# Changing a nanobody against a BrnT family toxin

The target is a BrnT family toxin from Alphaproteobacteria. The site considered here spans several strands, their neighbouring loops and a helical stretch near the C-terminus, and mixes hydrophobic with charged side chains.

Target sequence: MDVEYDEDKRRRILAERGLDVALAAEIWEGPHLDFPDMRQDYRENRIVTVGYIGARLAIVVWTERGSRRRVISMRKANEREKRKYAPDLAGRD

Starting nanobody: QVQLVETGGGSVQAGDSLTLSCAASERISRFYFIGWYRQVPGKEREPVAALDPRHGSTNYADSVEGRFTISRDNAKNTMYLRMSSLKPEDTAVYYCAAKGLTSSGRSKYYWGQGTQVTVSS

Predicted starting complex, target first:
């Protein structure tokens, strides 16, 4: 899977949050949840994905760009989000 | 062609409950999410509740969390929104929606016709 992102924003997120947007594809390689962005702020077509990058539960906001996924933002899940979503992702098929 | 058909709208009193249904013409498991949006006249359509059909996981707008419950019945390709403790500010047209990623990487929204919910004080 190919992702794209703003390189300046990648550098800021890496410096500020210790997360590398270039690794965002990992979130779709394992268990993950997809929702519409419930915030009233900005853009139709934004998707929020909850899943793992390494062992960390992360939140990626993205939009479609042809066959690529444009990553808009990426952060670690907070404690409330971990309690809410980690059990769902631990569900076994 | 995906078709979504809402039922269950109507007029109720504040504090009452109401359940909306949305029947889909295709398997709901094919979508990123399925959900409900609402629109108050003069405002933009806003998401209310969504469900990931693969895991059954849910997410809600802050204004309805704790009062509304989204659920599904995969065998009937039907989604539900149970609304309790209704308030006048919940008055809106409610739309069933689904969003899925096509093979080209584009997503597409599919919308129902809308159903009116009116909550009187």
């Amino acid at each position: 899977m190919d992702v794209e992102y703003d390189e300046d924003k990648r550098r800021r997120i890496l410096a500020e949050r210790g997360l590398d947007v270039a690794l965002a594809a990992e979130i779709w390689e394992g268990p993950h949840l997809d929702f519409p962005d419930m915030r009233q702020d900005y853009r139709e077509n934004r998707i929020v994905t909850v899943g793992y990058i390494g062992a960390r539960l992360a939140i990626v906001v993205w939009t479609e760009r042809g066959s690529r996924r444009r990553v808009i933002s990426m952060r670690k899940a907070n404690e409330r989000e971990k309690r809410k979503y980690a059990p769902d992702l631990a569900g076994r098929d | 062609q995906v078709q979504l058909v809402e039922t269950g709208g109507g007029s109720v009193q504040a504090g009452d409950s109401l359940t909306l249904s949305c029947a889909a013409s295709e398997r709901i498991s094919r979508f990123y999410f399925i959900g409900w949006y609402r629109q108050v006249p003069g405002k933009e359509r806003e998401p209310v509740a969504a469900l990931d059909p693969r895991h059954g996981s849910t997410n809600y707008a802050d204004s309805v969390e704790g009062r509304f419950t989204i659920s599904r019945d995969n065998a009937k390709n039907t989604m539900y929104l149970r609304m309790s403790s209704l308030k006048p500010e919940d008055t809106a047209v409610y739309y069933c929606a689904a969003k899925g990623l096509t093979s080209s990487g584009r997503s597409k929204y599919y919308w129902g016709q809308g159903t009116q919910v009116t909550v009187s004080s």

All structures and outcomes are computed, so each shift in binding is a prediction rather than a measurement. Numbering runs sequentially along each chain, not by an antibody scheme. Every variant changes the binder and is compared with the parent sequence, the best design up to that point.

## Threonine 58 to aspartate

Thr58 lies in CDR2. Its contacts are unknown, because the starting nanobody has no reliable placement on the target. Predicted binding is reduced. The placement stays uncertain, so no structural reason can be given.

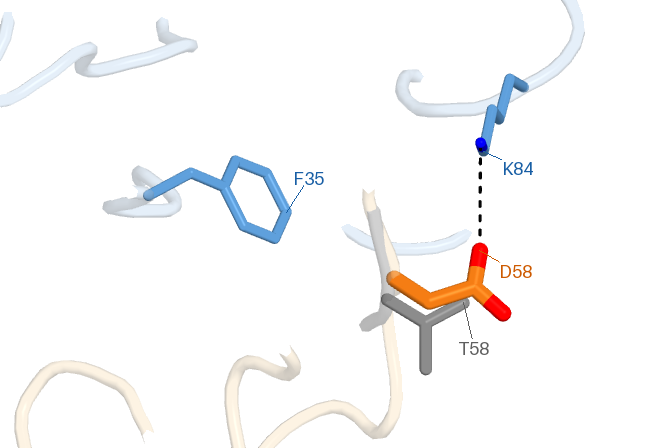
Threonine 58 to aspartate near target Phe35 and Lys84, with the old side chain gray, the new one orange and target residues blue. Each close-up shows one of several predicted models, with close polar atoms joined by dashes; the text counts only contacts that most of the models share.

## Aspartate 52 to methionine, arginine 106 to histidine, serine 107 to tyrosine

Asp52 is in CDR2 and the other two are in CDR3, all without assignable contacts. Together the changes reduce predicted binding. This variant also fails to settle on the target, and their effects cannot be separated.

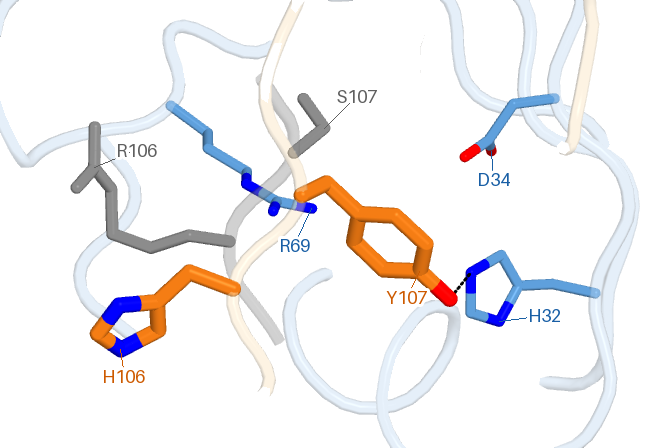
Arginine 106 to histidine and serine 107 to tyrosine near target His32, Asp34 and Arg69, with the old binder overlaid on the new pose.

## Glycine 105 to glutamate

Gly105, in CDR3, likewise has no known partner. Predicted binding is improved, and Glu105 enters the parent sequence. It makes no lasting contact with the target. Replacing a flexible glycine may restrain the loop, but that is conjecture.

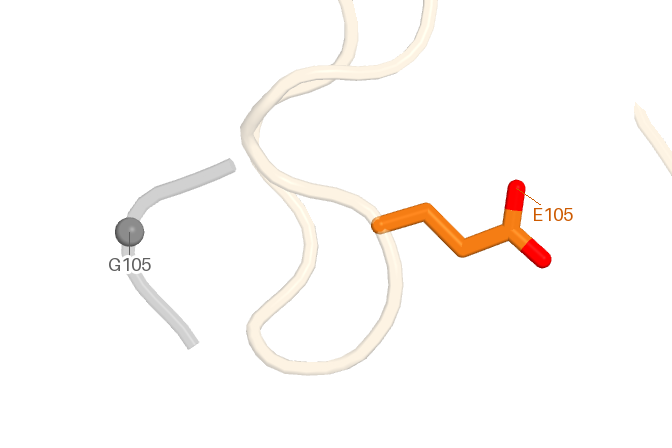
Glycine 105 to glutamate, with the old binder overlaid on the new pose and no target residue close enough to draw.

## Tyrosine 32 to aspartate

The parent sequence now has a defined pose, in which CDR1's Tyr32 hydrogen-bonds to target Asp34 and rests against Asp34, Ile47 and Trp62. The change improves predicted binding and is kept.

The contacts do not explain this. Asp32 gives up the ring's interactions and places a negative charge beside target Asp34, while binder Ser57 and Asn59 lose contact with target Phe35 and Met38, respectively.

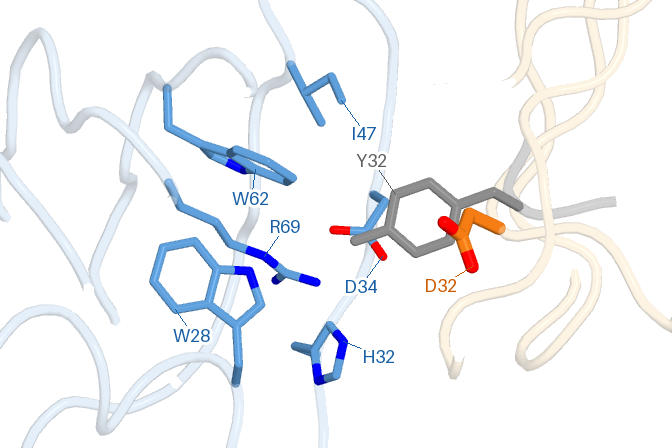
Tyrosine 32 to aspartate, shown with target Asp34, Ile47 and Trp62.

## Aspartate 32 to asparagine, lysine 99 to phenylalanine, threonine 102 to aspartate

Asp32 sits near the like charge of target Asp34. In CDR3, Lys99 lies against target Ile47 and forms a salt bridge with Glu64, while Thr102 has no steady partner. Predicted binding is improved, and all three changes carry forward.

Asn32 hydrogen-bonds to target Asp34, Phe99 covers target Ile47, Trp62 and Glu64, and Asp102 makes no steady contact. Relieving repulsion and covering a hydrophobic patch could both help, though neither is tested alone.

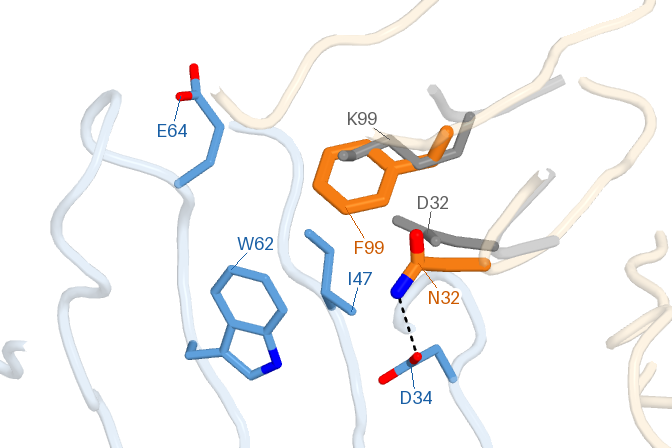
Aspartate 32 to asparagine and lysine 99 to phenylalanine, with target Asp34, Ile47, Trp62 and Glu64.

## Aspartate 52 to asparagine

Asp52 packs against target Leu33 and Phe35 and hydrogen-bonds to the backbone of Asp34, despite their shared charge. With the amide in its place, predicted binding is reduced.

Asn52 only grazes the target, and binder Arg54 loses its hydrogen bond to target His32 and its salt bridge to Asp34. The carboxylate may help position Arg54, which would outweigh the nearby repulsion.

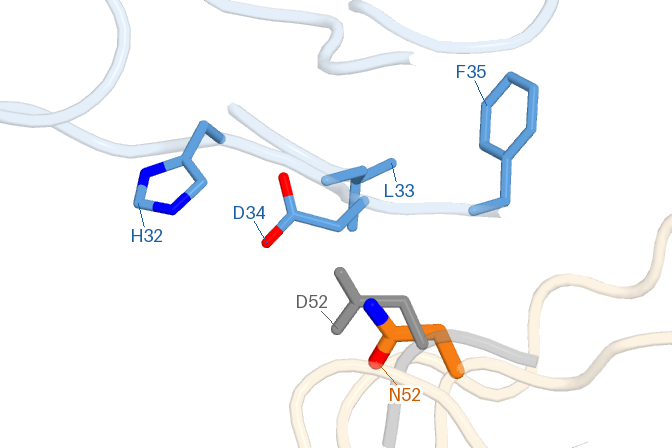
Aspartate 52 to asparagine beside target His32, Leu33, Asp34 and Phe35.

## Histidine 55 to tyrosine

His55, in CDR2, touches target Leu33 and hydrogen-bonds to the backbone of Asp88. Predicted binding is essentially unchanged, so histidine stays. Tyr55 lies against target Leu33, Asp88, Leu89 and Arg92 but lacks the hydrogen bond, perhaps an even trade.

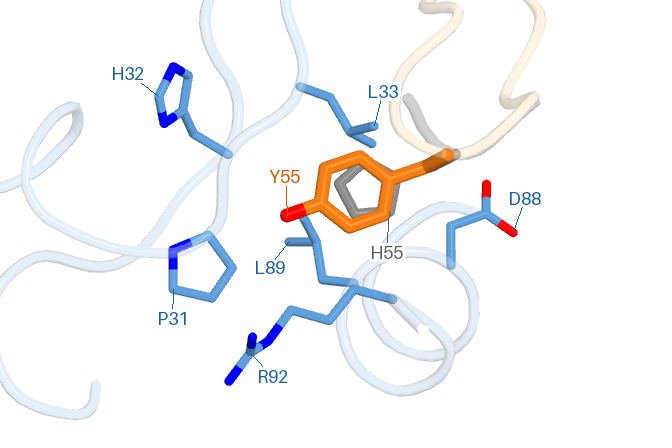
Histidine 55 to tyrosine among target Leu33, Asp88, Leu89 and Arg92.

## Aspartate 52 to arginine

This change reverses the charge of Asp52, which bonds to the backbone of target Asp34 and touches Leu33 and Phe35. Predicted binding is reduced.

Arg52 keeps the packing but forms neither the backbone bond nor a salt bridge with target Asp34. Binder Arg54 again loses its polar contacts, suggesting that local geometry matters more than simple charge pairing.

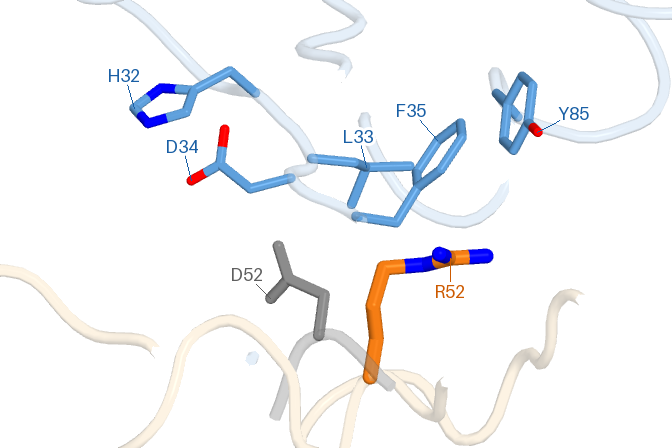
Aspartate 52 to arginine, with target His32, Leu33, Asp34, Phe35 and Tyr85.

## Arginine 106 to tyrosine, serine 107 to valine, tyrosine 109 to isoleucine

In CDR3, Arg106 rests on target Gly66, Ser107 brushes Glu64, Gly66 and Arg69, and Tyr109 lies against Asn45 and Ile47. The combination reduces predicted binding.

Tyr106 moves to target Ser67, Val107 meets Trp62 and Glu64, and Ile109 retains only Asn45. Binder Asp52 also loses its backbone hydrogen bond. That loss may contribute, but no single change can be blamed.

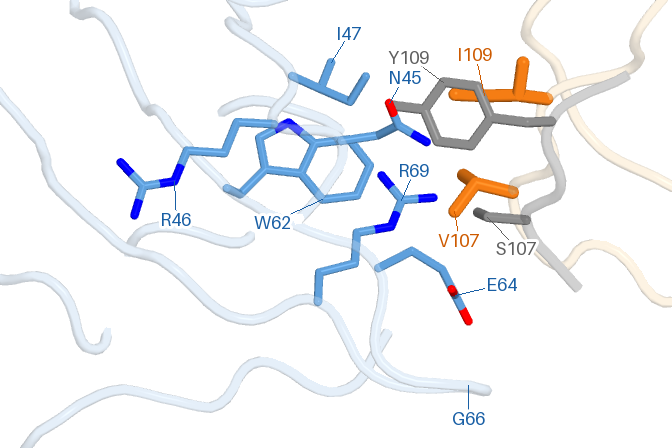
Serine 107 to valine and tyrosine 109 to isoleucine, near target Asn45, Ile47, Trp62 and Glu64.

## Tyrosine 109 to arginine

The Tyr109 ring packs against target Asn45 and Ile47. Predicted binding is reduced in this variant.

Arg109 gains a salt bridge to target Glu64 and a hydrogen bond to the Asn45 backbone. However, it leaves Ile47, and binder Asp52 again loses its backbone bond. The new polar contacts apparently do not repay these losses.

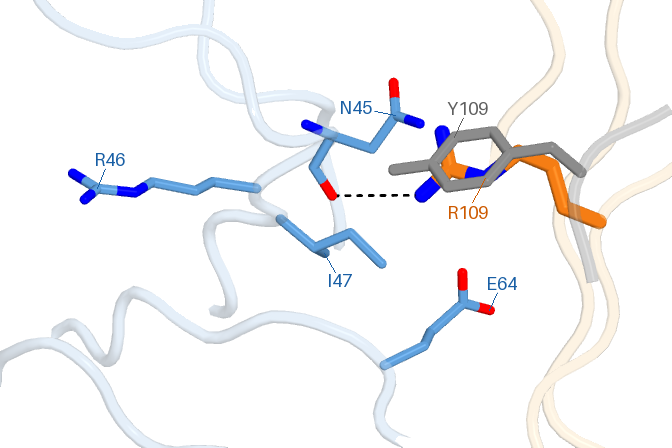
Tyrosine 109 to arginine, with target Asn45, Arg46, Ile47 and Glu64.

## Phenylalanine 33 to tryptophan, alanine 50 to valine

Phe33, in CDR1, contacts target Asp34, Phe35, Pro36 and Ile47, and CDR2's Ala50 touches Pro36. Predicted binding is sharply reduced.

Trp33 holds only target Phe35 and Pro36, Val50 adds Met38, and binder Asp52 loses its backbone bond. Enlarging both residues may crowd the surface around target Pro36.

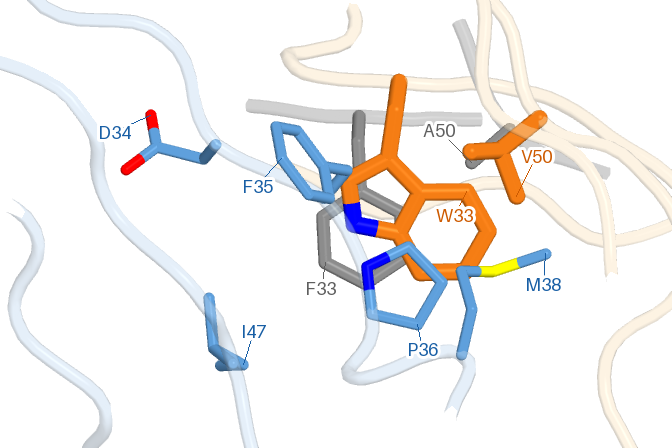
Phenylalanine 33 to tryptophan and alanine 50 to valine, around target Phe35, Pro36, Met38 and Ile47.

## Phenylalanine 33 to leucine

Here Phe33, which spans target Asp34 through Pro36 and Ile47, changes alone. The result is a large reduction in predicted binding.

Leu33 loses target Asp34 and Ile47, just as tryptophan does. Hydrophobicity alone seems insufficient, and the site probably needs the size and flat shape of a phenyl ring.

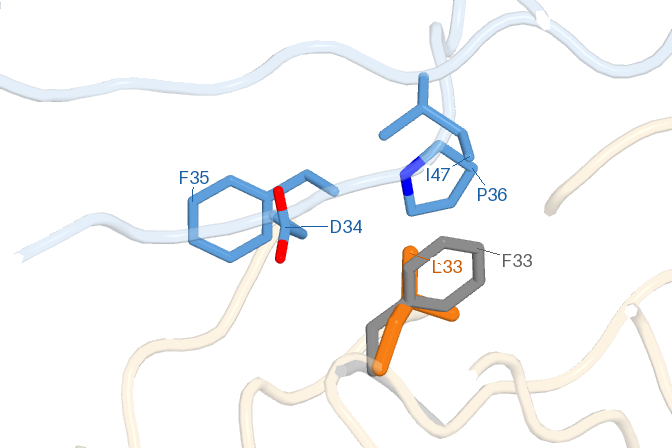
Phenylalanine 33 to leucine against target Asp34, Phe35, Pro36 and Ile47.

## Phenylalanine 33 to tyrosine, arginine 106 to serine, serine 107 to asparagine

Phe33 has those same partners, Arg106 touches target Gly66, and Ser107 skims the nearby surface. Predicted binding is greatly reduced.

Tyr33 contacts only target Pro36 and Met38, while Ser106 and Asn107 both move to Asp34. This suggests a shifted pose. The added hydroxyl could be responsible, but so could the CDR3 changes.

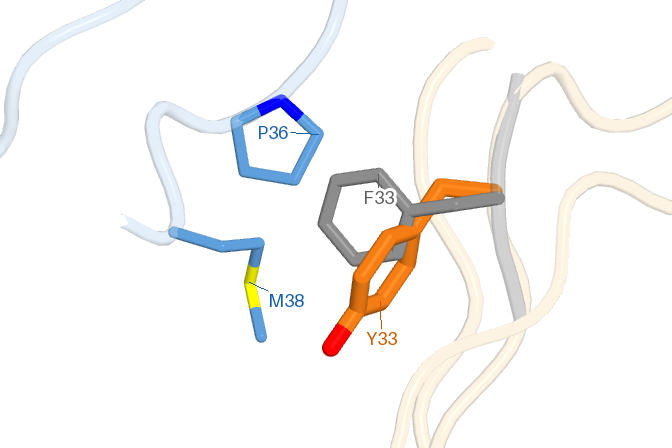
Phenylalanine 33 to tyrosine near target Pro36 and Met38, with the old binder overlaid on the new pose.

## Serine 107 to leucine

Ser107 makes only glancing contact with target Glu64, Gly66 and Arg69. Predicted binding is improved, and Leu107 joins the parent sequence.

Leucine packs against target Trp62, Glu64 and Arg69, and its backbone hydrogen-bonds to that of Gly66, although binder Tyr109 leaves Ile47. It probably fills space that serine leaves open. Valine, tyrosine and asparagine appear here only alongside other changes, so their own effects are unknown.

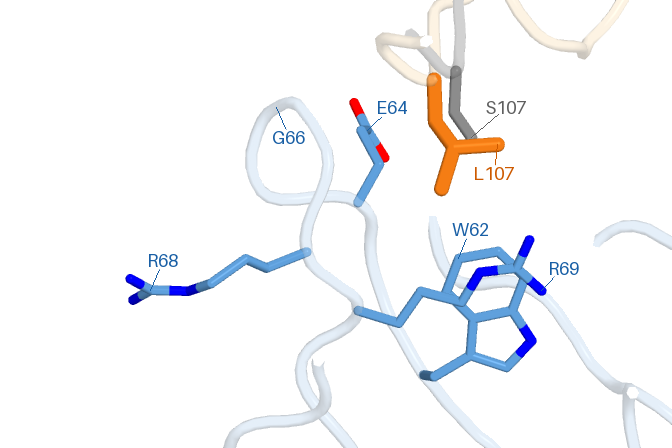
Serine 107 to leucine among target Trp62, Glu64, Gly66 and Arg69.

## Asparagine 32 to proline, aspartate 52 to threonine

Asn32 hydrogen-bonds to target Asp34, while Asp52 bonds to that residue's backbone and touches Leu33 and Phe35. This pair reduces predicted binding severely.

Both new residues scarcely reach target Asp34, and binder Arg54 loses its polar contacts. The pattern resembles earlier replacements of Asp52, though proline may also distort CDR1.

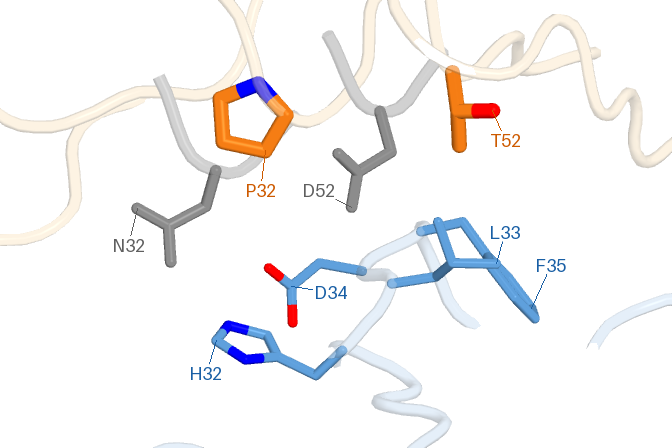
Asparagine 32 to proline and aspartate 52 to threonine, beside target His32, Leu33, Asp34 and Phe35.

## Aspartate 52 to asparagine, with leucine at 107

Asp52 has the same contacts along target Leu33 to Phe35, now in a parent sequence carrying Leu107. Predicted binding is reduced by a wide margin.

Asn52 makes only faint contact, binder Arg54 lets go of target His32 and Asp34, and binder Ser57 leaves Leu33. The repeat supports the inference that the carboxylate organizes CDR2.

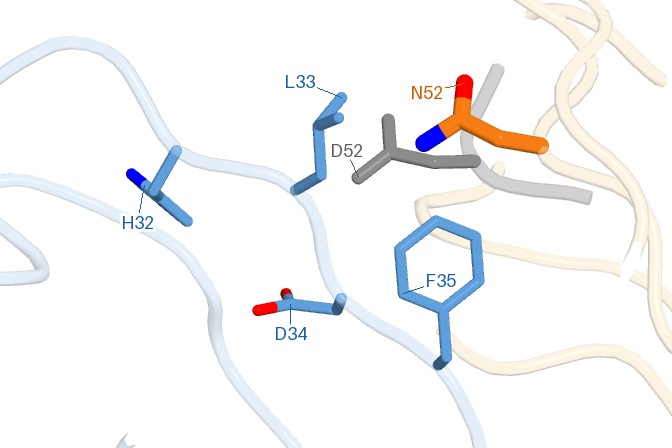
Aspartate 52 to asparagine in the Leu107 background, with target His32, Leu33, Asp34 and Phe35.

## Asparagine 32 to isoleucine, serine 57 to threonine

Asn32 touches and hydrogen-bonds to target Asp34. Ser57, in CDR2, lies against target Leu33 and Phe35 and hydrogen-bonds to Asp88. Predicted binding is improved, and both changes are kept.

Ile32 packs against target Asp34 without a hydrogen bond. Thr57 keeps Leu33 and the Asp88 bond, and exchanges Phe35 for Tyr85. Added nonpolar contact may help, but the credit cannot be divided.

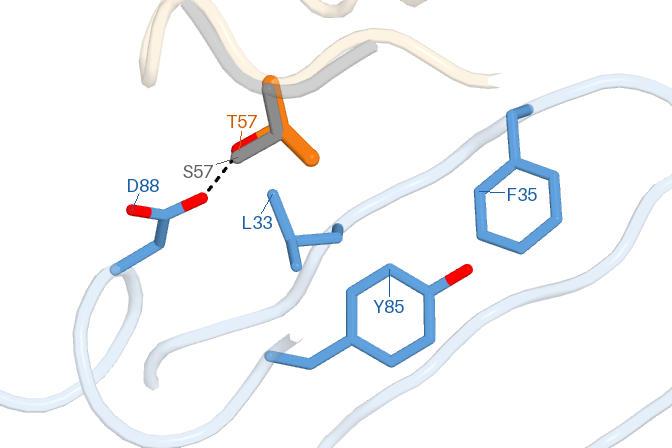
Serine 57 to threonine, with target Leu33, Phe35, Tyr85 and Asp88.

## The resulting design

This last variant is the best overall, with a confidently modelled interface and predicted binding greatly improved over the start. It carries Ile32, Thr57, Phe99, Asp102, Glu105 and Leu107.

Final nanobody: QVQLVETGGGSVQAGDSLTLSCAASERISRFIFIGWYRQVPGKEREPVAALDPRHGTTNYADSVEGRFTISRDNAKNTMYLRMSSLKPEDTAVYYCAAFGLDSSERLKYYWGQGTQVTVSS

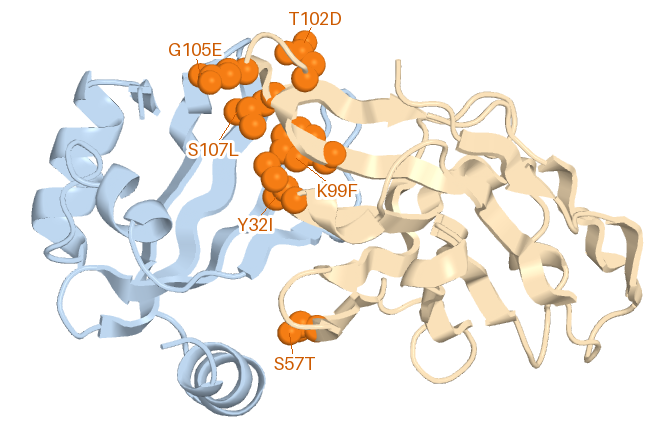
The whole final complex, with the target pale blue, the binder pale orange and side chains that differ from the start as orange spheres.

## What this target wants from a binder

Along target His32 to Pro36, the predictions favor phenylalanine at binder position 33 and aspartate at 52, with Arg54 reaching target His32 and Asp34. A small hydroxyl-bearing residue at 57 links to target Asp88, and binder framework residues border target Pro36, Met38, Gln40 and Tyr42.

Around target Ile47, Trp62 and Glu64, they favor hydrophobic side chains: leucine at binder position 107 and probably phenylalanine at 99, with tyrosine retained at 109. Position 32 accepts isoleucine and needs no hydrogen bond, while 55 tolerates histidine or tyrosine. Glu105 is favored for reasons the contacts do not reveal.

The predictions argue against replacing binder Phe33 or Asp52, even conservatively, and against placing arginine at 52 or 109 simply because an acidic target residue lies nearby.